# Fitting a nanobody to Excise from Bippervirus

A tyrosine sits on a helix of Excise, a protein from Bippervirus, with an arginine a turn away on either side. More arginines and another tyrosine lie nearby, so the site offers a nanobody both positive charge and surfaces to pack against.

Target sequence: MTDTTATTSDPPEPELTARQAAAEFGVPQRVFQYAAQRGLIPNRRVGNAYLLNRSGCAAYATAYRSRRRDRAAS

Starting nanobody: QVQLVQSGGGLVQAGGSLRLSCAASVRDFSNFFLGWYRQAPGKQRELVADIFDFGFPKYADSGKGRFTISRDNAKNTVYLQMNRLKPEDTAVYYCHAEDADDEGREAWGQGTQVTVSS

Structure prediction before any mutation:
């Protein structure tokens, strides 16, 4: 009898509300709401809220800050 | 400080087209929520269209399918293309810009009259 104790190492992708994403990444909540509404960040709806893929939020936040950095010297 | 200067309004026959322009005096234009609003005499100002990033605009039902908002970040300009105009579209049109990071940093254009004759 083989005793296989497997720890599932493949959890679901972390998901954040727009408010949680704003708090974590320092990007305004309405920017994440805009991105979710237009499908720019992988997401799903639960009730009246968007649940956004955390890695997608991170990527979007990096792009957002990069665009701001490019114009801050102007 | 944000200054917005509008152009492109006027008188047009029903079924015609107009393109409104709004040029901004800012260095961080791509970071602004941009919108077009209109106000007919005796009515509340209403949203027509808005856009922020990547060219994924949102439209009010009254202009959906006939109006197109677009932005040109190289020229610091937002446009409203209005096709198949109706007398009901007669109003003063205003552009609006609001900094995504500072909601108090916003401005309205001076307004441009659009008149659609039947």
């Amino acid at each position: 009898m083989t005793d296989t104790t497997a720890t599932t190492s493949d959890p679901p992708e972390p998901e954040l509300t727009a408010r949680q994403a704003a708090a974590e990444f320092g990007v305004p909540q309405r920017v994440f709401q805009y991105a979710a509404q237009r499908g720019l960040i992988p997401n799903r709806r639960v009730g009246n809220a968007y649940l956004l893929n955390r890695s997608g939020c991170a990527a979007y936040a990096t792009a957002y800050r990069s665009r701001r950095r490019d114009r801050a010297a102007s | 400080q944000v200054q917005l200067v509008q152009s492109g309004g006027g008188l047009v026959q029903a079924g015609g087209s107009l393109r409104l322009s709004c040029a901004a005096s800012v260095r961080d234009f791509s970071n602004f929520f941009l919108g077009w609003y209109r106000q007919a005499p005796g009515k509340q100002r209403e949203l027509v269209a808005d856009i922020f990033d990547f060219g994924f605009p949102k439209y009010a039902d009254s202009g959906k399918g006939r109006f197109t908002i677009s932005r040109d970040n190289a020229k610091n300009t937002v446009y409203l293309q209005m096709n198949r105009l109706k007398p009901e579209d007669t109003a003063v049109y205003y552009c609006h810009a609001e900094d995504a990071d500072d909601e108090g940093r916003e401005a309205w254009g001076q307004g441009t009259q659009v008149t659609v004759s039947s």

Every structure here is computed, and every verdict on binding is a prediction rather than a measurement. Residues are numbered sequentially along each chain, without an antibody numbering scheme.

In the starting model, the binder's aromatic F33, F52, F54 and F56 rest against the target, while its acidic D50, E98, D101 and E103 pair with target arginines. Each mutant is built on the current lead, the best design so far, and compared with it.

## E98D and E103W

Against the current lead, E98D with E103W is predicted to make a poorer binder. Both CDR3 glutamates form salt bridges with the target's R30, and the mutant has no reliable pose. Aspartate shortens one acid's reach and tryptophan removes the other charge, so either could be responsible.

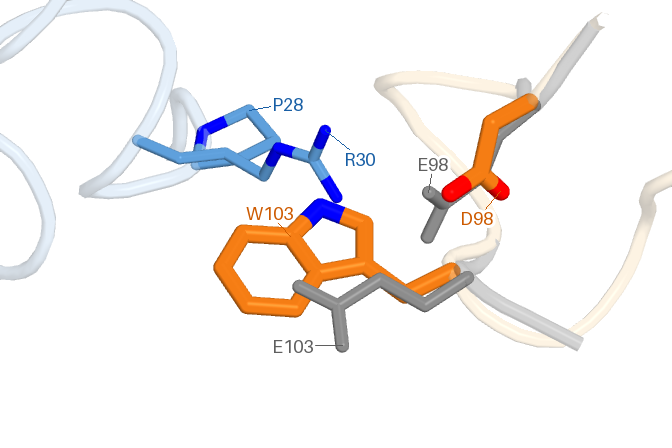
E98D and E103W overlaid on the earlier pose near target P28 and R30, with old side chains gray, new ones orange and target residues blue. Each close-up shows one of several predicted models, with close polar atoms joined by dashes; some don't hold up in repeat predictions, and the text doesn't count them.

## R27Q and F52D

With R27Q and F52D in place, the binder is expected to underperform the lead. R27 in CDR1 only grazes the target's A73 and S74, whereas F52 in CDR2 lies against V31, Y34 and Y64. Putting a charge on that hydrophobic patch seems the likelier reason no clear pose emerges, though the mutations are not separated.

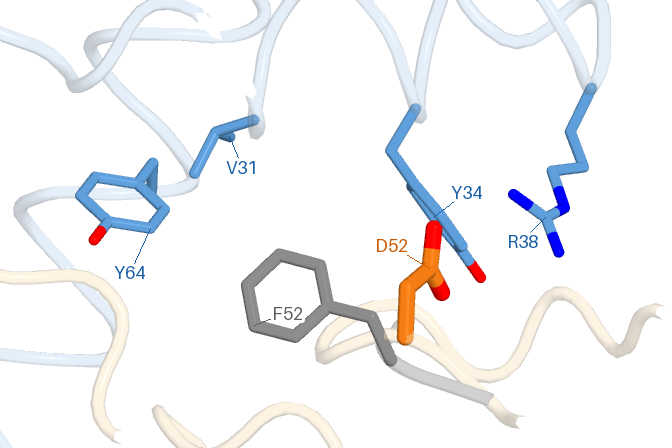
F52D placed on the earlier pose, with target V31, Y34, R38 and Y64.

## P57L

P57L comes out worse in the prediction. This CDR2 proline only brushes the target's R38, so contacts hardly explain why the mutant fails to settle. Proline restricts the backbone, and it may hold its neighbours F56 and K58 in position.

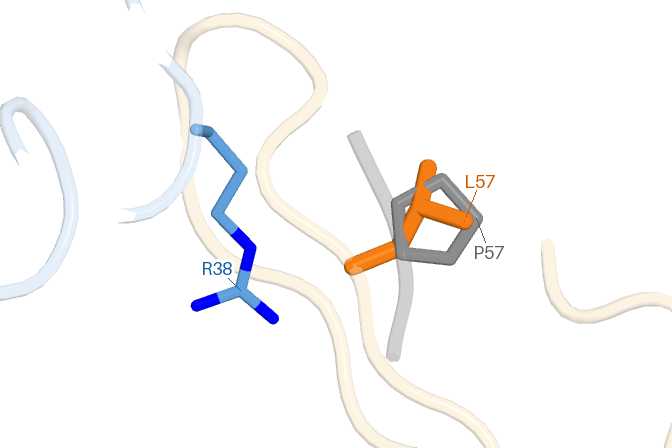
P57L superimposed on the earlier pose beside target R38.

## D50S and F56Q

Modelling D50S with F56Q gives impaired binding. In CDR2, D50 forms a salt bridge with the target's R38, while F56 rests on R38 and L40 and hydrogen-bonds to R38 through the backbone. The mutant gives up both a charge and a ring around this arginine, and its placement becomes uncertain.

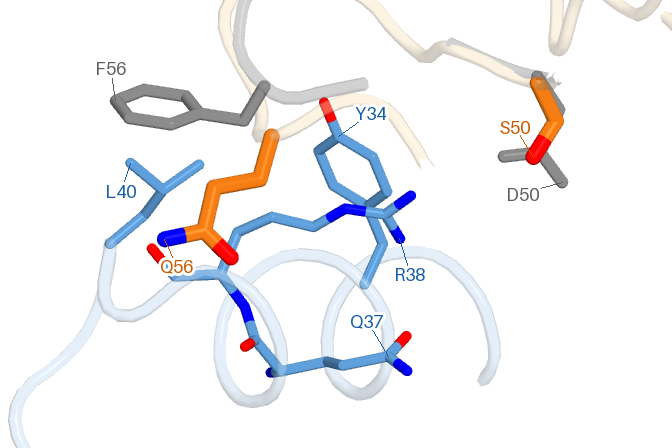
D50S and F56Q on the earlier pose, near target Y34, Q37, R38 and L40.

## D53R

D53R is predicted to leave the nanobody a weaker binder. D53 in CDR2 makes a backbone hydrogen bond with the target's Y34, and the arginine version finds no dependable pose. A long, positive side chain may be unwelcome among so many target arginines.

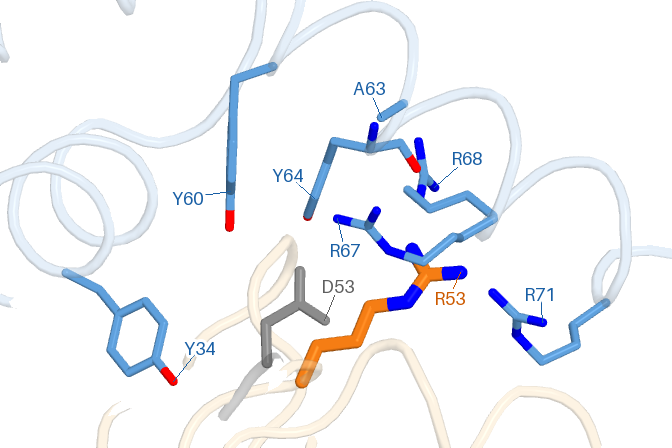
D53R overlaid on the earlier pose among target Y34, Y60, A63, Y64, R67, R68 and R71.

## F33Y and F54D

Carrying F33Y and F54D, the binder falls behind the lead in the model. F33 in CDR1 sits on the target's R30, V31 and Y34, and F54 in CDR2 on Y60 and R67. An added hydroxyl might crowd the first spot, while aspartate cannot replace a ring's surface at the second. No convincing complex results.

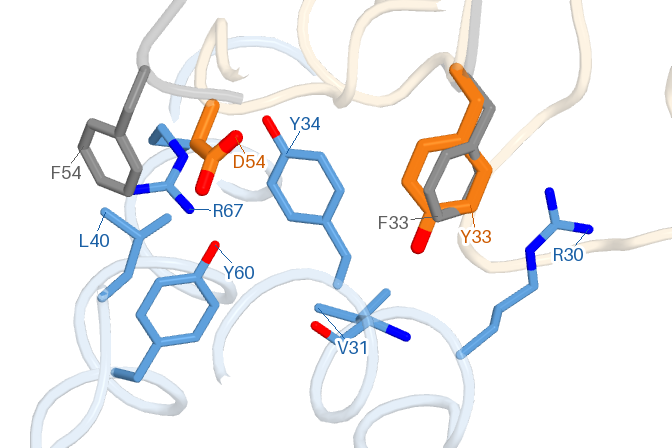
F33Y and F54D on the earlier pose, with target R30, V31, Y34, L40, Y60 and R67.

## D101T

The computed verdict on D101T is worse. D101 in CDR3 hydrogen-bonds to the target's Y64 and forms a salt bridge with R68. Threonine can hydrogen-bond but has no charge, so the mutant's lack of a clear pose suggests that the acid matters.

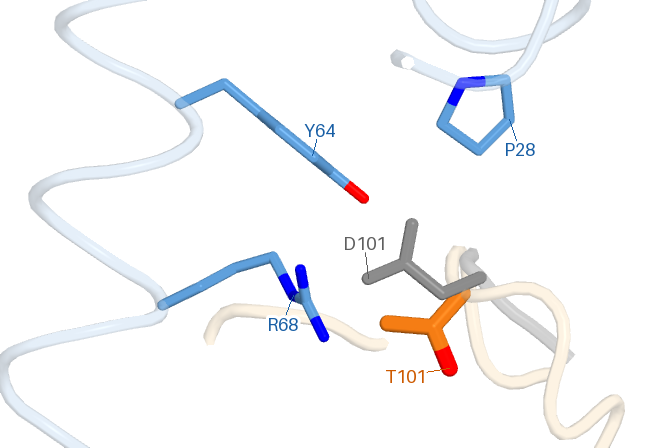
D101T set on the earlier pose near target P28, Y64 and R68.

## E98Q and A100W

For E98Q with A100W, the model reports reduced binding. Glutamine keeps E98's shape but cannot make its salt bridge with the target's R30. Nearby in CDR3, A100 just reaches P28, V31 and Y64, where tryptophan may be too bulky. Either change could explain why the docking becomes unreliable.

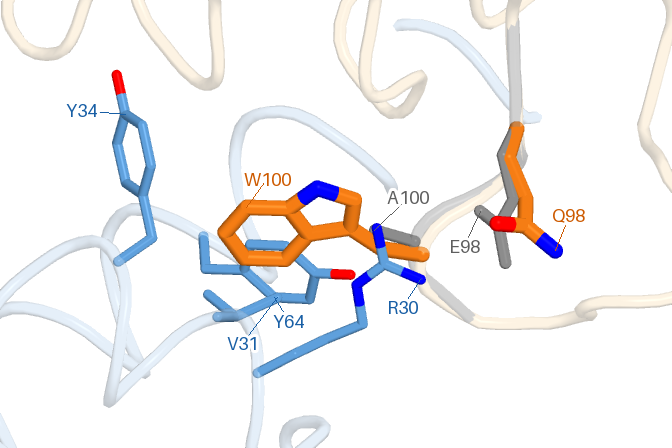
E98Q and A100W overlaid on the earlier pose, with target R30, V31, Y34 and Y64.

## D53Q and E98F

Relative to the lead, D53Q with E98F is predicted to bind less well. The mutations replace the aspartate by the target's Y34 and the glutamate paired with R30, leaving no trustworthy pose. Stripping two negative charges plausibly hurts against such a positive surface.

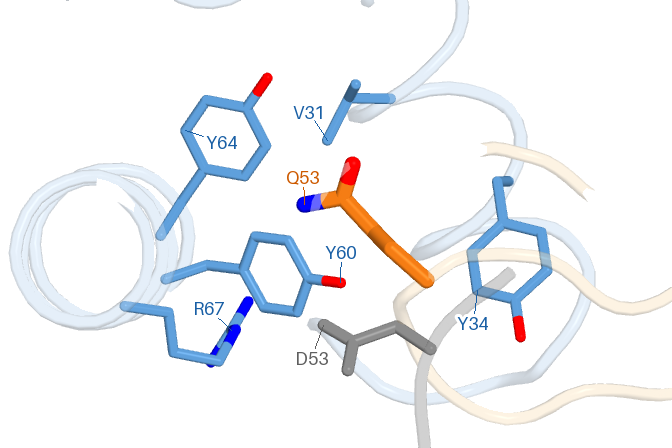
D53Q on the earlier pose, with target V31, Y34, Y60, Y64 and R67.

## D50E and K58Q

With D50E and K58Q, the modelled binder trails the lead. D50 pairs with the target's R38, and K58, also in CDR2, lies against it. Keeping the acid and removing a positive neighbour sounds helpful, yet no firm pose appears. Glutamate's extra length or the loss of lysine's packing may be the cost.

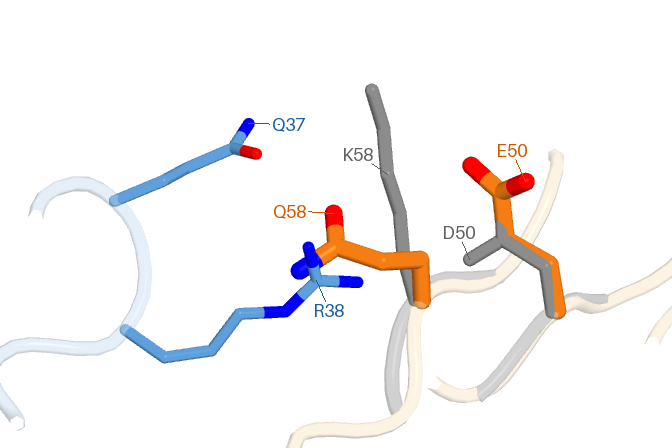
D50E and K58Q superimposed on the earlier pose beside target Q37 and R38.

## D50S

On its own, D50S ranks lower in predicted binding. Serine is too short and too neutral to replace the salt bridge with the target's R38, and the complex is poorly defined. This mutation therefore does harm even without F56Q.

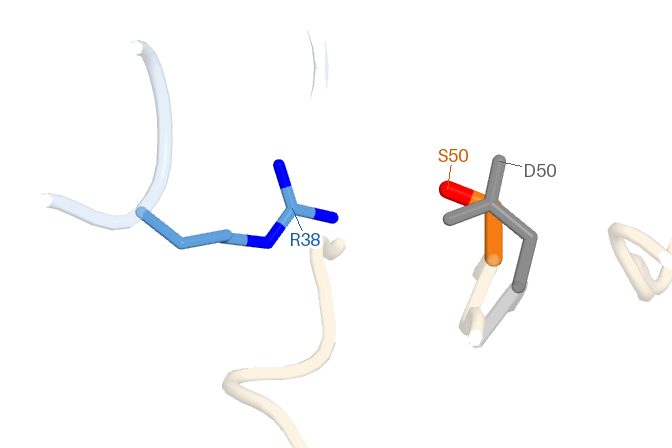
D50S beside target R38.

## S30Q and D53G

The prediction for S30Q with D53G is weaker binding. S30 in CDR1 makes only glancing contact with the target's R71, while D53 has its backbone bond with Y34. Glycine removes a charge and may loosen CDR2, which could explain the unresolved pose. Every mutant replacing D53 has scored worse, although only D53R isolates the position.

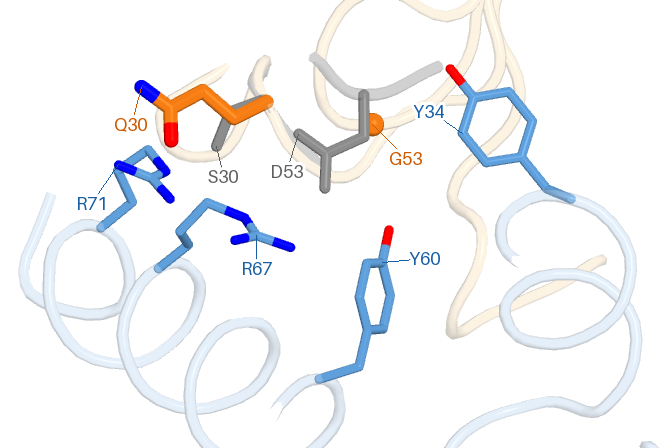
S30Q and D53G on the earlier pose, with target Y34, Y60, R67 and R71.

## F52L and E106Y

Against the lead, F52L with E106Y is predicted to make a far better binder. Where F52 lies on the target's V31, Y34 and Y64, the smaller L52 rests on Y34 and R38. Position 106 in CDR3 has no lasting target contact before or after.

The whole pose shifts. In CDR1, S30 gains a backbone hydrogen bond with the target's R71, and N31 gains hydrogen bonds to R68 and R71. In exchange, F33 leaves R30, F54 leaves Y60, and D101 loses its hydrogen bond to Y64.

Leucine may let the binder reseat while keeping the contact hydrophobic, but neither mutation is tested alone, so the credit belongs to the pair. Both carry forward in the new lead.

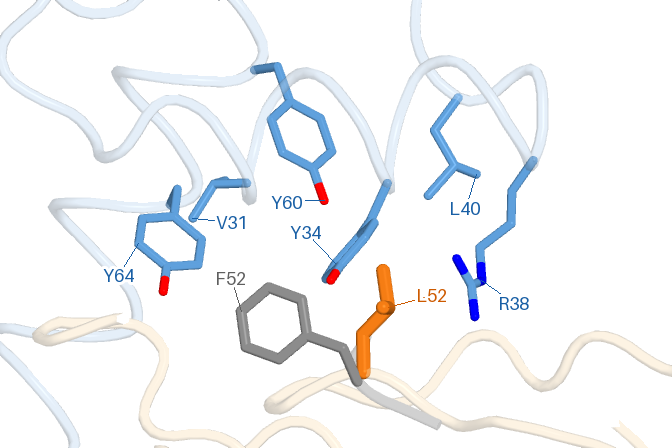
F52L with target V31, Y34, R38, L40, Y60 and Y64.

## F33Y and F54D

With F33Y and F54D added to this lead, the binder is expected to underperform it by a wide margin. F33 now covers the target's V31 and Y34, and F54 nestles among Y64, R67, R68 and R71. Aspartate might seem suited to those arginines, but the pair again yields no credible pose. Lost ring packing or the new hydroxyl could be to blame.

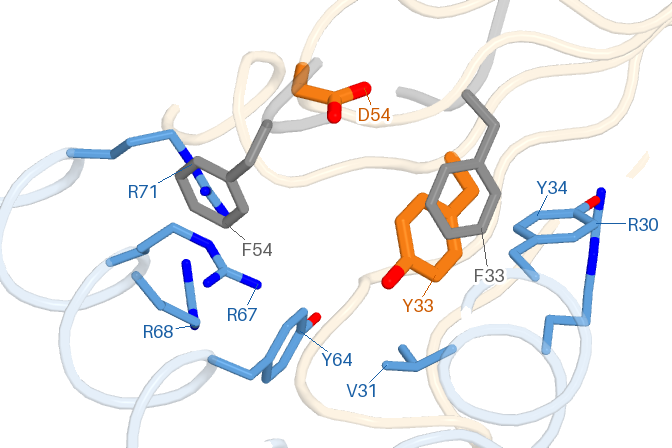
F33Y and F54D with target R30, V31, Y34, Y64, R67, R68 and R71.

## S30D and L52R

S30D with L52R computes as far worse. S30 touches and hydrogen-bonds to the target's R71, while L52 leans on Y34 and R38. Arginine at 52 would bring like charges together, and the mutant has no settled pose. Together with F52D, this hints that position 52 prefers a hydrophobic side chain, though S30D may contribute.

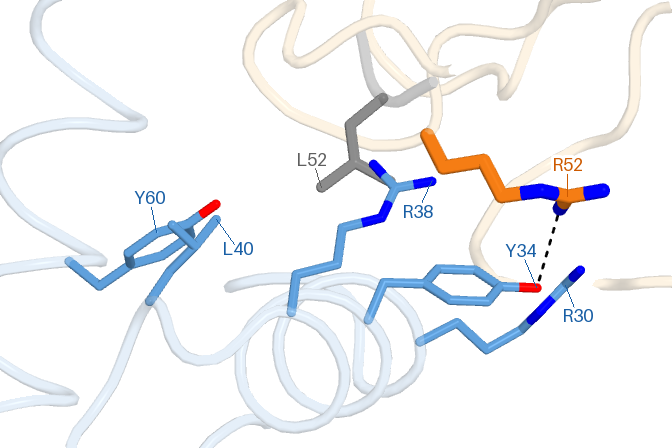
L52R with target R30, Y34, R38, L40 and Y60.

## F54W and D101P

Modelling F54W with D101P gives severely impaired binding, with no reliable placement. Tryptophan may overfill F54's niche among the target's Y64, R67, R68 and R71. Proline removes D101's salt bridge with R68 and constrains CDR3. Since D101T also fared worse, the larger ring cannot be singled out.

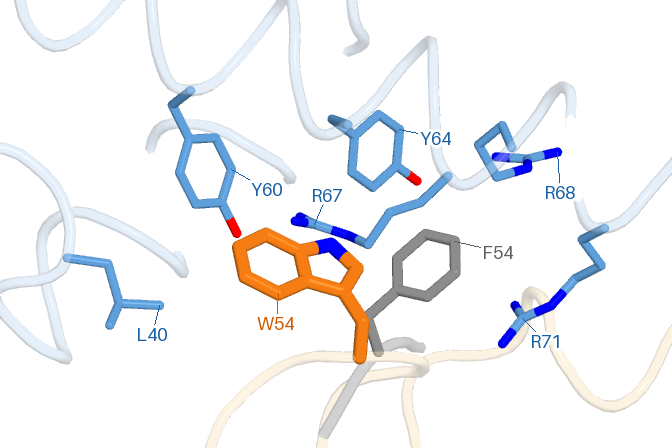
F54W overlaid on the earlier pose among target L40, Y60, Y64, R67, R68 and R71.

## S30Q

S30Q is predicted to leave the nanobody a better binder than the lead. Glutamine keeps the backbone hydrogen bond and packing with the target's R71 but loses serine's side-chain hydrogen bond, so the contacts do not explain the gain. Its earlier poor showing came alongside D53G and before the pose shifted. S30Q is carried forward.

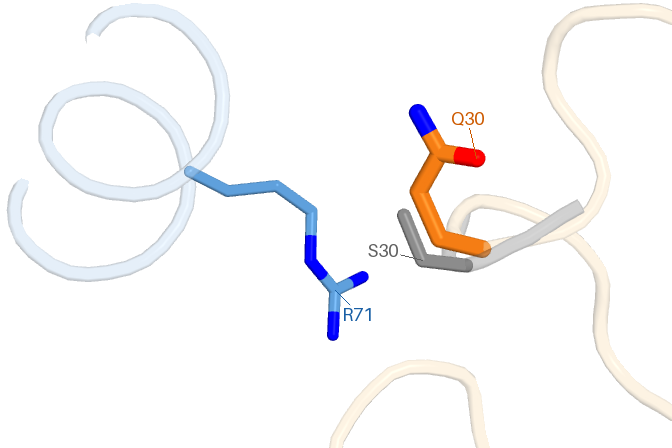
S30Q beside target R71.

## The final design

The best design combines S30Q, F52L and E106Y. It has a confidently modelled interface and is predicted to bind far better than the starting nanobody.

Final sequence: QVQLVQSGGGLVQAGGSLRLSCAASVRDFQNFFLGWYRQAPGKQRELVADILDFGFPKYADSGKGRFTISRDNAKNTVYLQMNRLKPEDTAVYYCHAEDADDEGRYAWGQGTQVTVSS

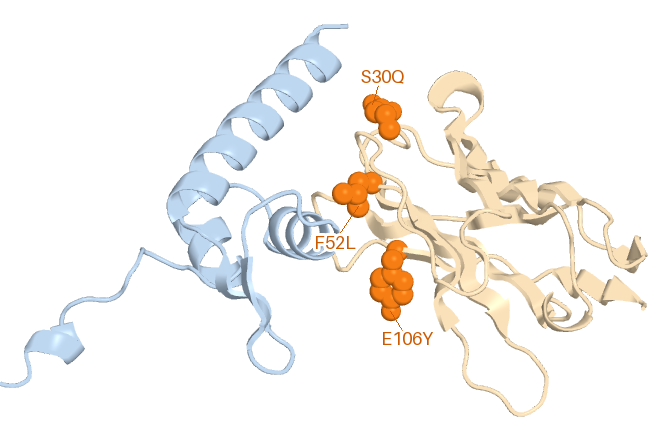
The whole final complex, with the target pale blue, the binder pale orange and side chains that differ from the start as orange spheres.

## What this target wants

The predictions favor acids facing the target's arginines: binder D50 at R38, D101 at R68, and E98 and E103 at R30. Single mutations support D50 and D101, while the evidence for the glutamates comes from paired changes. They also favor keeping D53, which ends up hydrogen-bonded to the target's Y64, and P57, which may shape CDR2.

Between the charges, the models favor hydrophobic packing. The binder's F33 covers V31 and Y34, L52 meets Y34 and R38, F56 rests on L40, and F54 fits among Y64, R67, R68 and R71. In CDR1, neutral polar Q30 and N31 engage the target's R71, with N31 also reaching R68.

The predictions argue against removing the interface acids or adding arginine to CDR2. More tentatively, they discourage charged or polar replacements for the packing residues, and tryptophans where the fit may already be snug.